Interviewer: The target is a plasmid stabilization protein from Bacillota, possibly a single domain of it: MKMEYEIIFSPRARKDFKKIDRETKTKVKEALKGILAVPPKGDIKKLKGFQGRFRLRVGYWRILYSLDRKIGELIVLEILPRKDAYK

The starting nanobody, numbered sequentially along its chain, is: QVQLQESGGGLVQAGGSLRLSCAASGGTDDIFIMGWFRQAPGKEREFVAASFWITGSTYYADSVRGRFTISRDNAKNTVYLEMNSLKPEDTAVYYCAAADPGPRRVWLPGSYDFWGQGTQVTVSS

In silico complex, binder last:
């Protein structure tokens, strides 16, 4: 059974997406497709403190998103590099 | 950067059919939404149809539901608008538009980052 979601980027996430390179954009798109699969695929962690908020790791990058099953929306909140001391 | 090229416009009799194409090139990895808008003389640009690339979801203006079909060919980075049962009020310049992932309001021209030059569709009585 396939869940239908609209993927929405917050203003912050839209800015983040525009700044990342072409190869990373492709990886982000593919990763977002994975979290909409049944069952969801990817390096996903549920974040405490807010219901329906998650982090998806994509290589060097983290995607913060929220999922609202009632209205069928997946909202990408931020796309951030890992907090790596070297970078 | 992203370039959009429409084709397929022309003159057609009422009740006829026409298929518009919009080929996207350059940086197409930025595109999550492609859609069609139209503008008749003296009127504001209005939403016609849109398609989301990841989900496959489609949206239509009420005035064209059941008559127009938006579809895509991912291999060619091309979106199509198949227009059937055309009426004189469908006469307009049709614009292809594309956006990176953006707000929920796909019916607003401001939601789109890239635009084609437009192709004229004229429906005669």
């Amino acid at each position: 059974m396939k869940m239908e979601y609209e993927i929405i980027f917050s203003p912050r996430a839209r800015k983040d997406f525009k700044k990342i390179d072409r190869e990373t954009k492709t990886k982000v798109k593919e990763a977002l497709k994975g979290i909409l699969a049944v069952p969801p695929k990817g390096d996903i962690k549920k974040l405490k403190g807010f219901q329906g908020r998650f982090r998806l790791r994509v290589g060097y990058w983290r995607i913060l998103y929220s999922l609202d099953r009632k209205i069928g929306e997946l909202i990408v909140l931020e796309i951030l590099p890992r907090k790596d001391a070297y970078k | 950067q992203v370039q959009l090229q429409e084709s397929g416009g022309g003159l057609v009799q009422a009740g006829g059919s026409l298929r518009l194409s919009c080929a996207a090139s350059g940086g197409t990895d930025d595109i999550f939404i492609m859609g069609w808008f139209r503008q008749a003389p003296g009127k504001e640009r209005e939403f016609v149809a849109a398609s989301f690339w990841i989900t496959g979801s489609t949206y239509y203006a009420d005035s064209v539901r059941g008559r127009f079909t938006i579809s895509r060919d991912n291999a060619k980075n091309t979106v199509y608008l198949e227009m059937n049962s055309l009426k004189p009020e469908d006469t307009a310049v049709y614009y292809c538009a594309a956006a990176d992932p953006g707000p929920r309001r796909v019916w607003l021209p401001g939601s789109y980052d890239f635009w084609g030059q437009g192709t004229q569709v004229t429906v005669s009585s």

Designer: Every structure and binding outcome here is a computed prediction, not a measurement.

Interviewer: What happens on changing the binder's arginine 104 to isoleucine, in CDR3?

Designer: Predicted affinity falls, so the starting design stays as the reference, our best so far. Neither version is placed reliably on the target, leaving no contacts to explain the result.

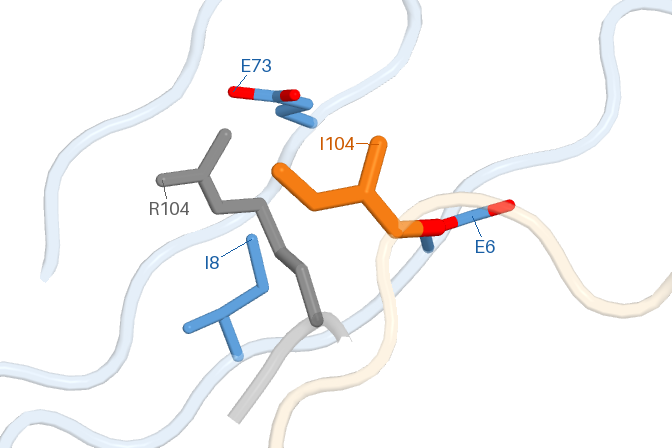
Arginine 104 to isoleucine near target Glu6, Ile8 and Glu73, with the old side chain gray, the new one orange and target residues blue. Only one of the repeated predictions is pictured each time, with dashes for its possible hydrogen bonds; the discussion ignores those that don't recur across predictions.

Interviewer: And glycine 102 to tryptophan with proline 103 to aspartate, in the same loop?

Designer: That pair is expected to hurt. Replacing glycine and proline could reshape the loop, but the binding position remains too uncertain to tell.

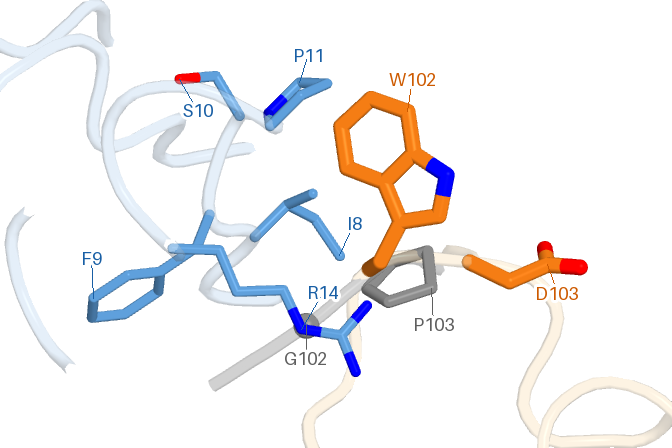
Glycine 102 to tryptophan and proline 103 to aspartate, with target Ile8, Phe9 and Arg14.

Interviewer: What about aspartate 29 to glutamate in CDR1, plus tryptophan 53 to aspartate in CDR2?

Designer: This is a predicted gain, and it becomes the reference. A defined interface appears. The binder's Glu29 lies against target Arg22 and Lys25, with a backbone hydrogen bond to target Lys29, while its Asp53 forms a salt bridge with that same Lys29. Acids plausibly suit this positively charged helical surface, though neither mutation can take sole credit.

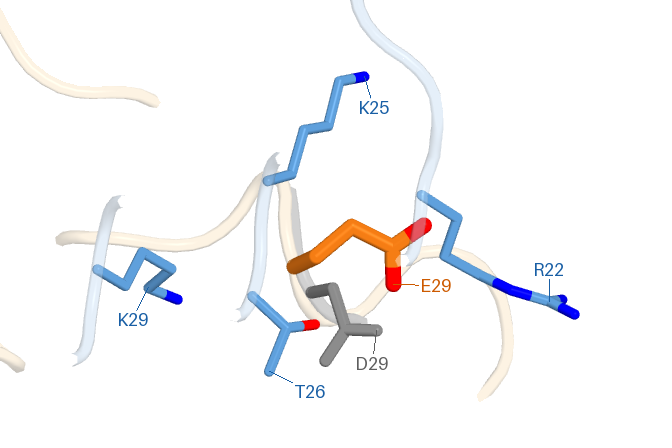
Aspartate 29 to glutamate, with target Arg22, Lys25 and Lys29.

Interviewer: Next comes isoleucine 31 to threonine in CDR1, with glycine 102 to tryptophan.

Designer: The variant is less likely to bind, by the model. In the reference, Ile31 has a backbone hydrogen bond to target Lys29, and Gly102 grazes target Ile8 and Arg14. Afterward the placement is uncertain. Tryptophan may crowd that spot, but threonine could also contribute.

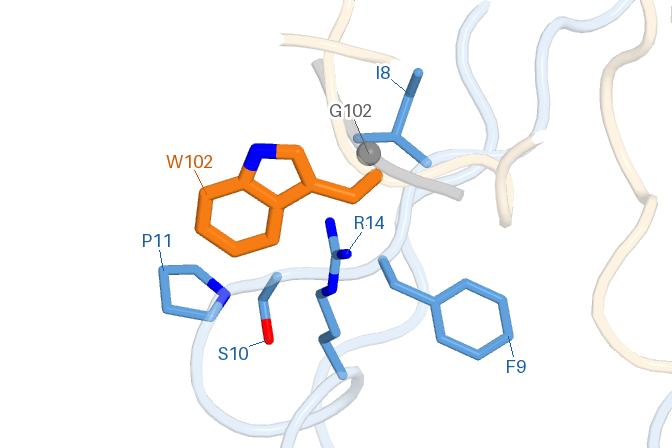
Glycine 102 to tryptophan, with target Ile8, Phe9 and Arg14.

Interviewer: How does phenylalanine 32 to isoleucine fare, in CDR1?

Designer: It brings a large predicted loss. The Phe32 ring rests against target Phe9, Phe17 and Lys29, and with isoleucine no dependable arrangement remains. This reference seems to rely on the broad ring to cover that largely hydrophobic patch.

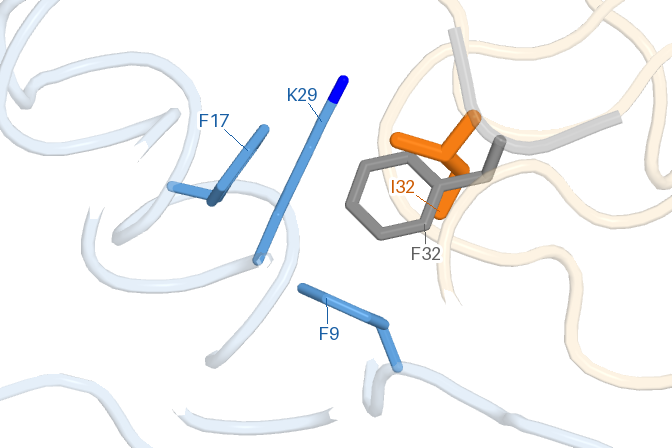
Phenylalanine 32 to isoleucine, with target Phe9, Phe17 and Lys29.

Interviewer: Suppose we combine aspartate 30 to tryptophan with phenylalanine 32 to leucine?

Designer: Predicted affinity falls steeply. This removes both Asp30's salt bridge with target Lys25 and the ring at 32, and the model cannot settle on a position. Either CDR1 change could be responsible.

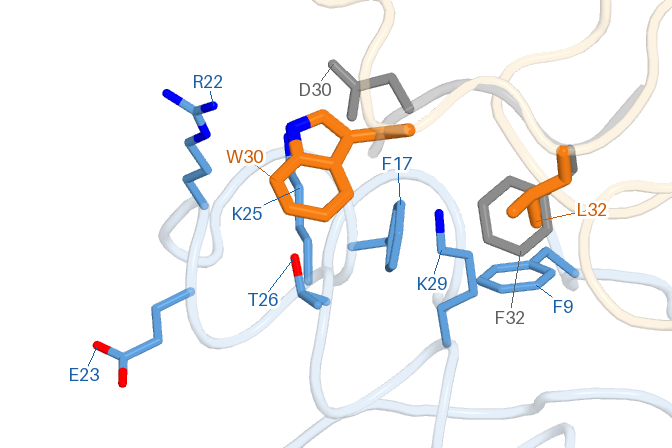
Aspartate 30 to tryptophan and phenylalanine 32 to leucine, with target Phe9, Phe17, Lys25 and Lys29.

Interviewer: And aspartate 30 to tyrosine alone?

Designer: That is predicted to weaken binding greatly. Neutral tyrosine cannot keep the salt bridge to target Lys25, and no reliable docking emerges. In this reference, the charge pair appears to help hold CDR1 in place.

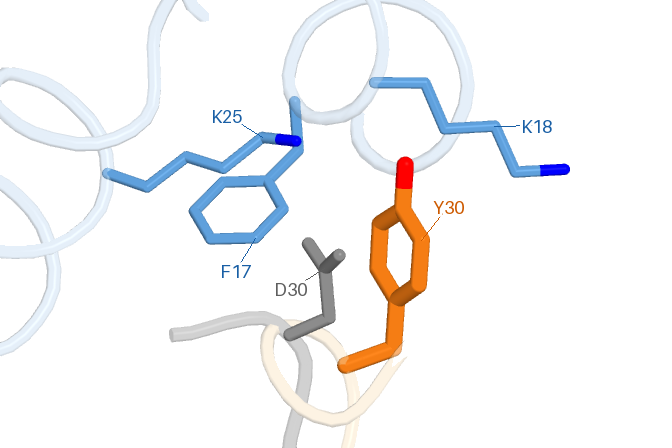
Aspartate 30 to tyrosine, with target Phe17, Lys18 and Lys25.

Interviewer: What does glycine 27 to glutamate do, earlier in CDR1?

Designer: It is expected to help, and Glu27 joins the reference. Neither residue touches the target consistently, so contacts do not explain the gain. General attraction to the target's positive surface is one possibility.

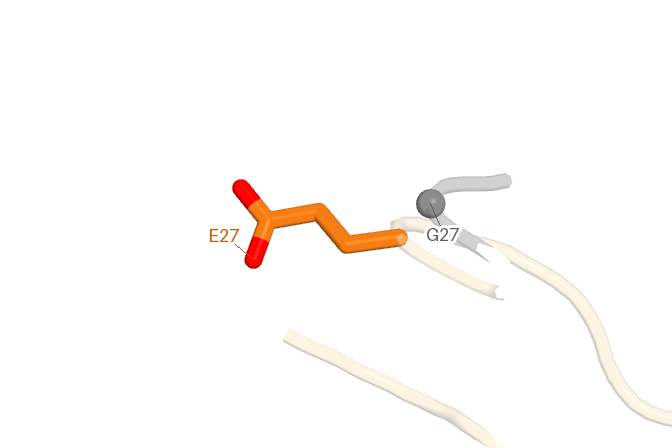
Glycine 27 to glutamate, with no target residue close enough to be drawn.

Interviewer: Now take aspartate 30 to tyrosine together with arginine 104 to histidine.

Designer: The pair is a predicted loss. The binder's placement becomes doubtful, and the bridge from Asp30 to target Lys25 is gone. Arg104 has no lasting target contact to give up, so the effect of histidine is unclear.

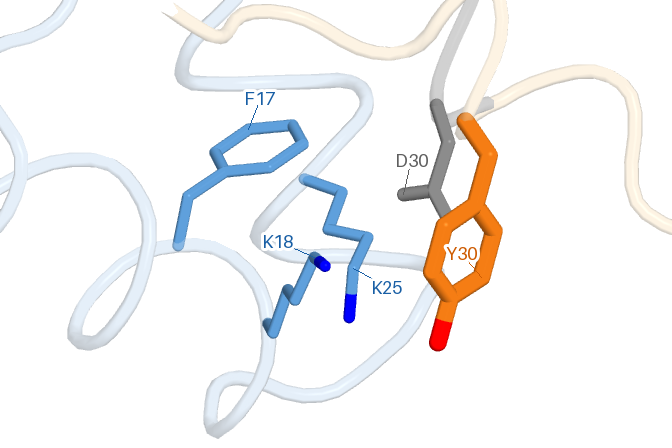
Aspartate 30 to tyrosine, with target Phe17, Lys18 and Lys25.

Interviewer: What about phenylalanine 32 to tyrosine, with tyrosine 59 to serine in CDR2?

Designer: By the model, this variant is less likely to bind, and it has no clear docking position. The added hydroxyl at 32 may sit poorly by target Phe9 and Phe17. Tyr59 only brushes target Glu6 in the reference, but its replacement could matter too.

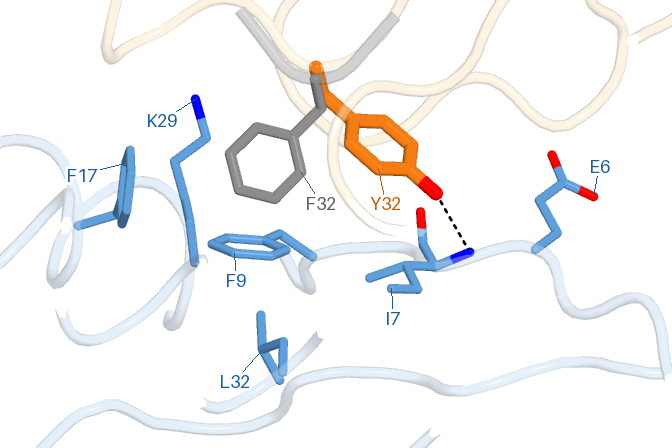
Phenylalanine 32 to tyrosine, with target Phe9, Phe17, Lys29 and Leu32.

Interviewer: And aspartate 30 to tyrosine by itself, now that Glu27 is present?

Designer: Predicted affinity falls, and the arrangement is again unresolved. The extra acid at 27 apparently does not make up for losing the bridge to target Lys25 here.

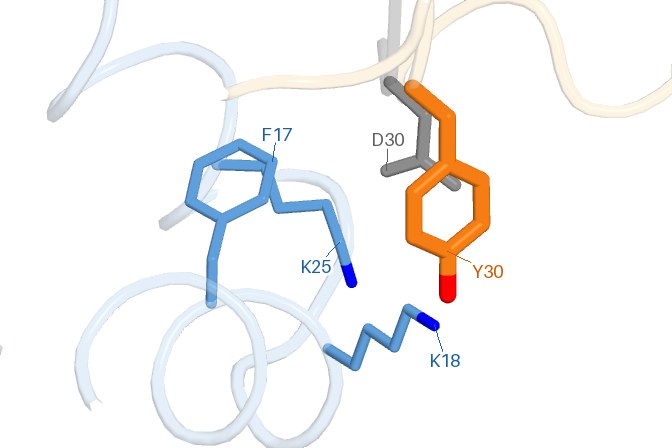
Aspartate 30 to tyrosine, with target Phe17, Lys18 and Lys25.

Interviewer: What if we change glutamate 29 to aspartate and aspartate 53 to serine?

Designer: That is expected to hurt badly. In this reference Glu29 forms a salt bridge with target Arg22, and Asp53 with target Lys29, while the variant has no convincing fit. The shorter acid may not reach, and serine has no charge, but their effects cannot be separated.

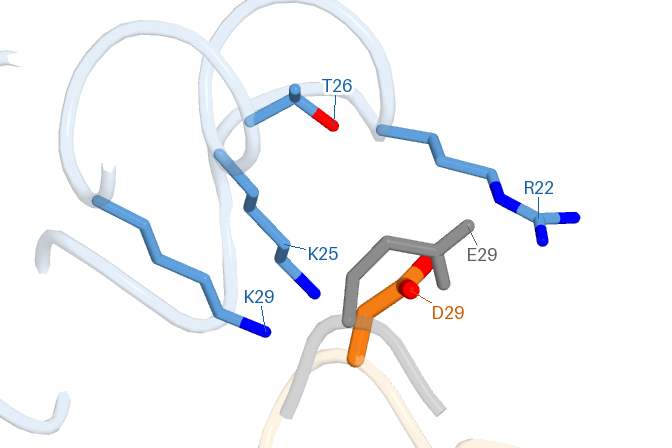
Glutamate 29 to aspartate, with target Arg22, Lys25 and Lys29.

Interviewer: How about isoleucine 54 to asparagine in CDR2, with aspartate 113 to glutamate in CDR3?

Designer: Together they are predicted to weaken binding, leaving the placement unsure. In the reference, Ile54 nestles against target Ile7, Lys29 and Lys33, whereas Asp113 merely skims target Arg14. Polar asparagine may be a poor partner for Ile7 and the lysines' hydrocarbon stems, though it is not tested alone.

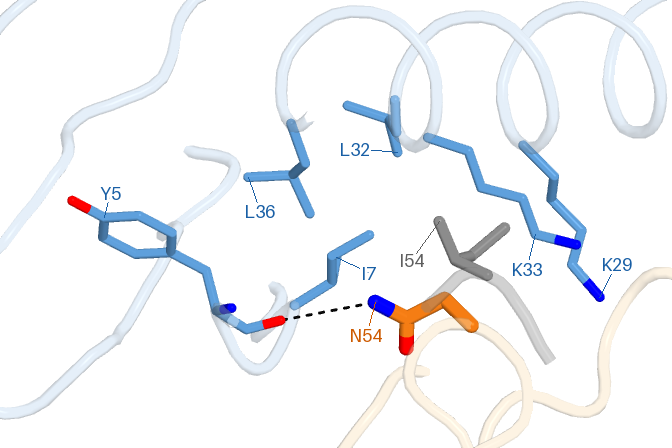
Isoleucine 54 to asparagine, with target Ile7, Lys29, Leu32 and Lys33.

Interviewer: What does phenylalanine 32 to isoleucine do on the current reference?

Designer: The predicted loss is large. Without the ring against target Phe9, Phe17 and Lys29, the model finds no stable placement, even with Glu27 present.

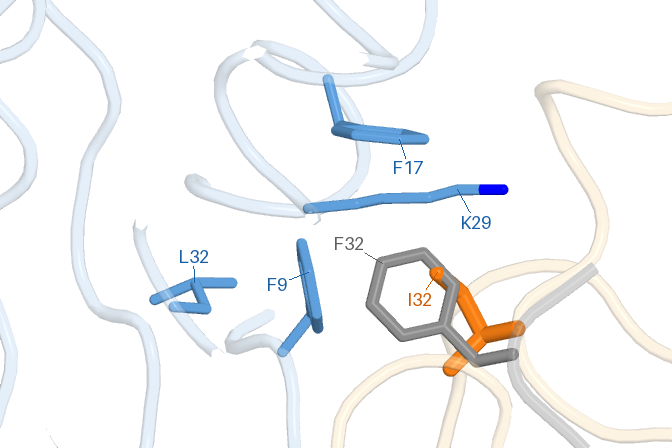
Phenylalanine 32 to isoleucine, with target Phe9, Phe17, Lys29 and Leu32.

Interviewer: And phenylalanine 32 to threonine, with phenylalanine 52 to tryptophan in CDR2?

Designer: Predicted affinity drops. Small Thr32 keeps contact with target Phe9 but loses Phe17 and Lys29. Trp52 retains the old contact with target Glu6 and adds Ile7, which the binder's Thr55 also reaches. These additions may not repay the lost coverage at 32.

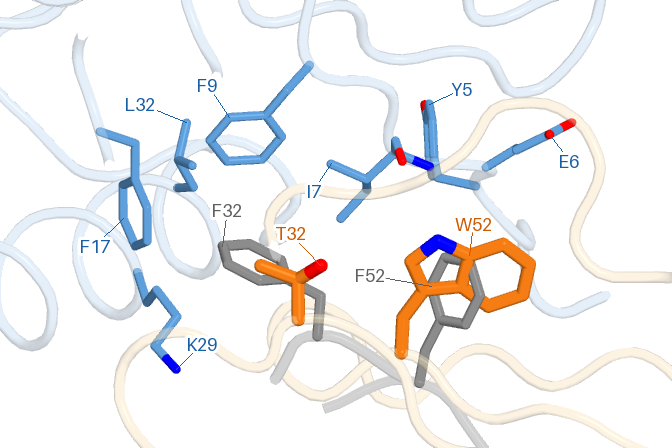
Phenylalanine 32 to threonine and phenylalanine 52 to tryptophan, with target Glu6, Ile7, Phe9 and Phe17.

Interviewer: Next is aspartate 100 to glycine, in CDR3.

Designer: The model makes this more likely to bind, so Gly100 enters the reference. Asp100's salt bridge with target Arg14 disappears, as does Pro101's backbone hydrogen bond to it, and glycine makes no regular contact. However, the binder's Asp53 gains a salt bridge with target Lys33, and Thr55 meets target Ile7. A more flexible CDR3 may let CDR2 sit better.

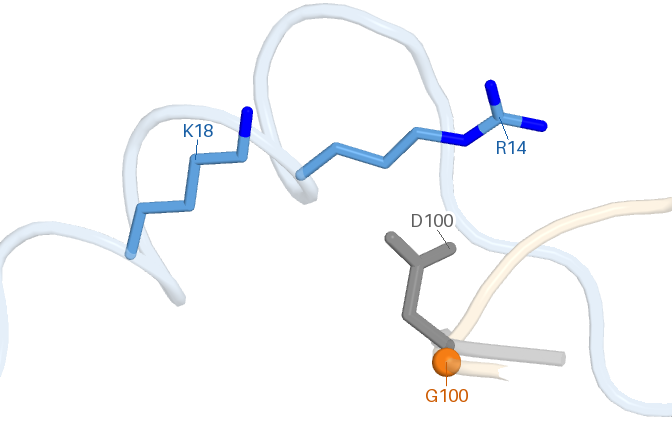
Aspartate 100 to glycine, with target Arg14 and Lys18.

Interviewer: With Gly100 in place, what about aspartate 30 to tyrosine and arginine 104 to histidine?

Designer: Now predicted affinity rises, and both are carried forward. Tyr30 trades the bridge to target Lys25 for contact with target Phe17 and Lys18. The binder's Glu27 takes over that bridge and leans on target Arg22. Pro101 reaches target Phe17 and His104 lightly touches target Glu6, although Asp53 loses its bridge to Lys33. The same pair is a predicted loss with Asp100, so glycine changes its effect, perhaps by making room for the ring.

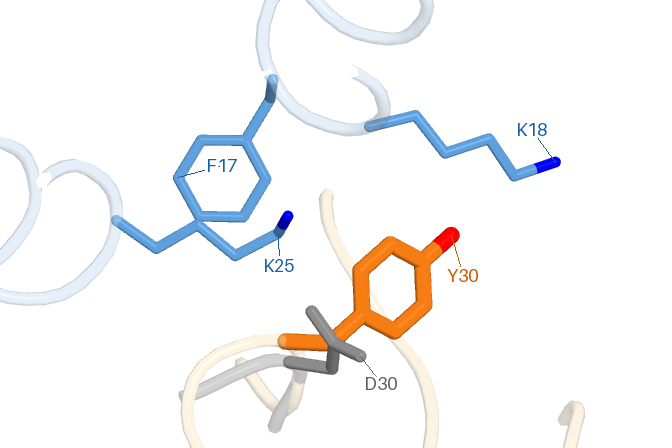
Aspartate 30 to tyrosine, with target Phe17, Lys18 and Lys25.

Interviewer: And threonine 28 to proline with phenylalanine 32 to isoleucine, both in CDR1?

Designer: Predicted binding is essentially unchanged, so the reference stays. Pro28 grazes target Arg22 and Lys29 as threonine does, and Ile32 keeps the contacts with target Phe9, Phe17 and Lys29. The binder's Tyr30, Phe52 and Asp53 add packing against target Lys25, Ile7 and Lys29, respectively. Tyr30 may now share the hydrophobic work, or proline may compensate.

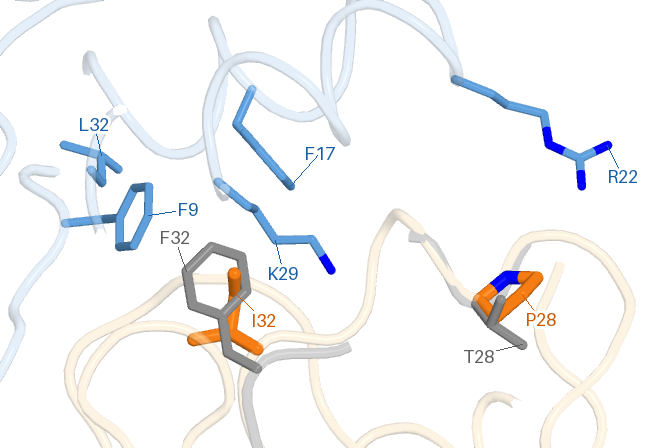
Threonine 28 to proline and phenylalanine 32 to isoleucine, with target Phe9, Phe17, Arg22 and Lys29.

Interviewer: What happens with glutamate 29 to lysine?

Designer: It is predicted to weaken binding sharply. The new lysine still lies against target Arg22 and Lys25 and keeps the backbone hydrogen bond to target Lys29, but the salt bridge to Arg22 is lost. The binder's Glu27 also loses its contacts with Arg22 and Lys25. Repulsion between positive charges is the likely cause.

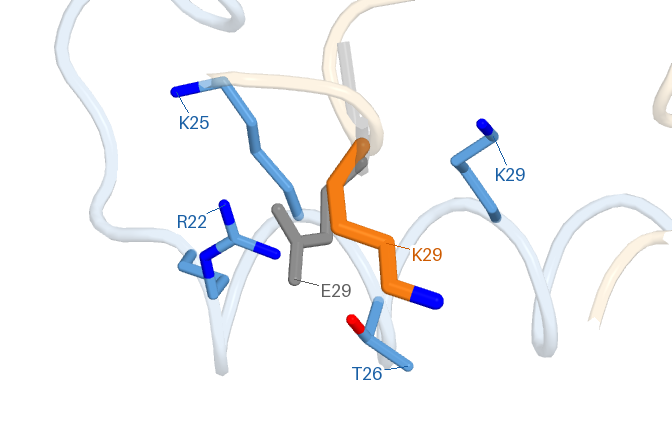
Glutamate 29 to lysine, with target Arg22, Lys25 and Lys29.

Interviewer: Which design comes out best overall?

Designer: The one carrying Glu27, Glu29, Tyr30, Asp53, Gly100 and His104. It has a confidently modelled interface and is far more likely to bind than the start, by the model: QVQLQESGGGLVQAGGSLRLSCAASGETEYIFIMGWFRQAPGKEREFVAASFDITGSTYYADSVRGRFTISRDNAKNTVYLEMNSLKPEDTAVYYCAAAGPGPHRVWLPGSYDFWGQGTQVTVSS

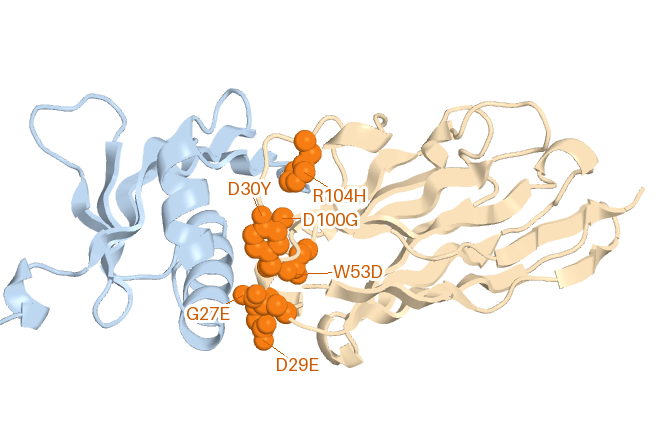
The final complex, with the target pale blue, the binder pale orange and side chains that differ from the start as orange spheres.

Interviewer: So what does this target want from a binder?

Designer: The predictions favor acids facing its basic helical surface: binder Glu27 at target Lys25, Glu29 at Arg22, and Asp53 at Lys29. They also favor hydrophobic coverage, with binder Phe32, Tyr30 and Pro101 around target Phe17, and Ile54 against target Ile7, Leu32 and the neighboring lysines.

Along the target's strand, the binder's Gly102 makes a backbone-to-backbone hydrogen bond with Phe9, and Pro103 rests on Ile8, so those compact residues look worth keeping. Glycine is favored at binder position 100, even at the cost of a salt bridge.

The predictions argue against a positive charge at binder position 29 and, less directly, against bulk at 102 or polar residues at 32 and 54. Other choices depend on their neighbors. Tyr30 is favored only alongside Glu27, Gly100 and His104, and isoleucine at 32 is tolerated only in that setting, paired with Pro28.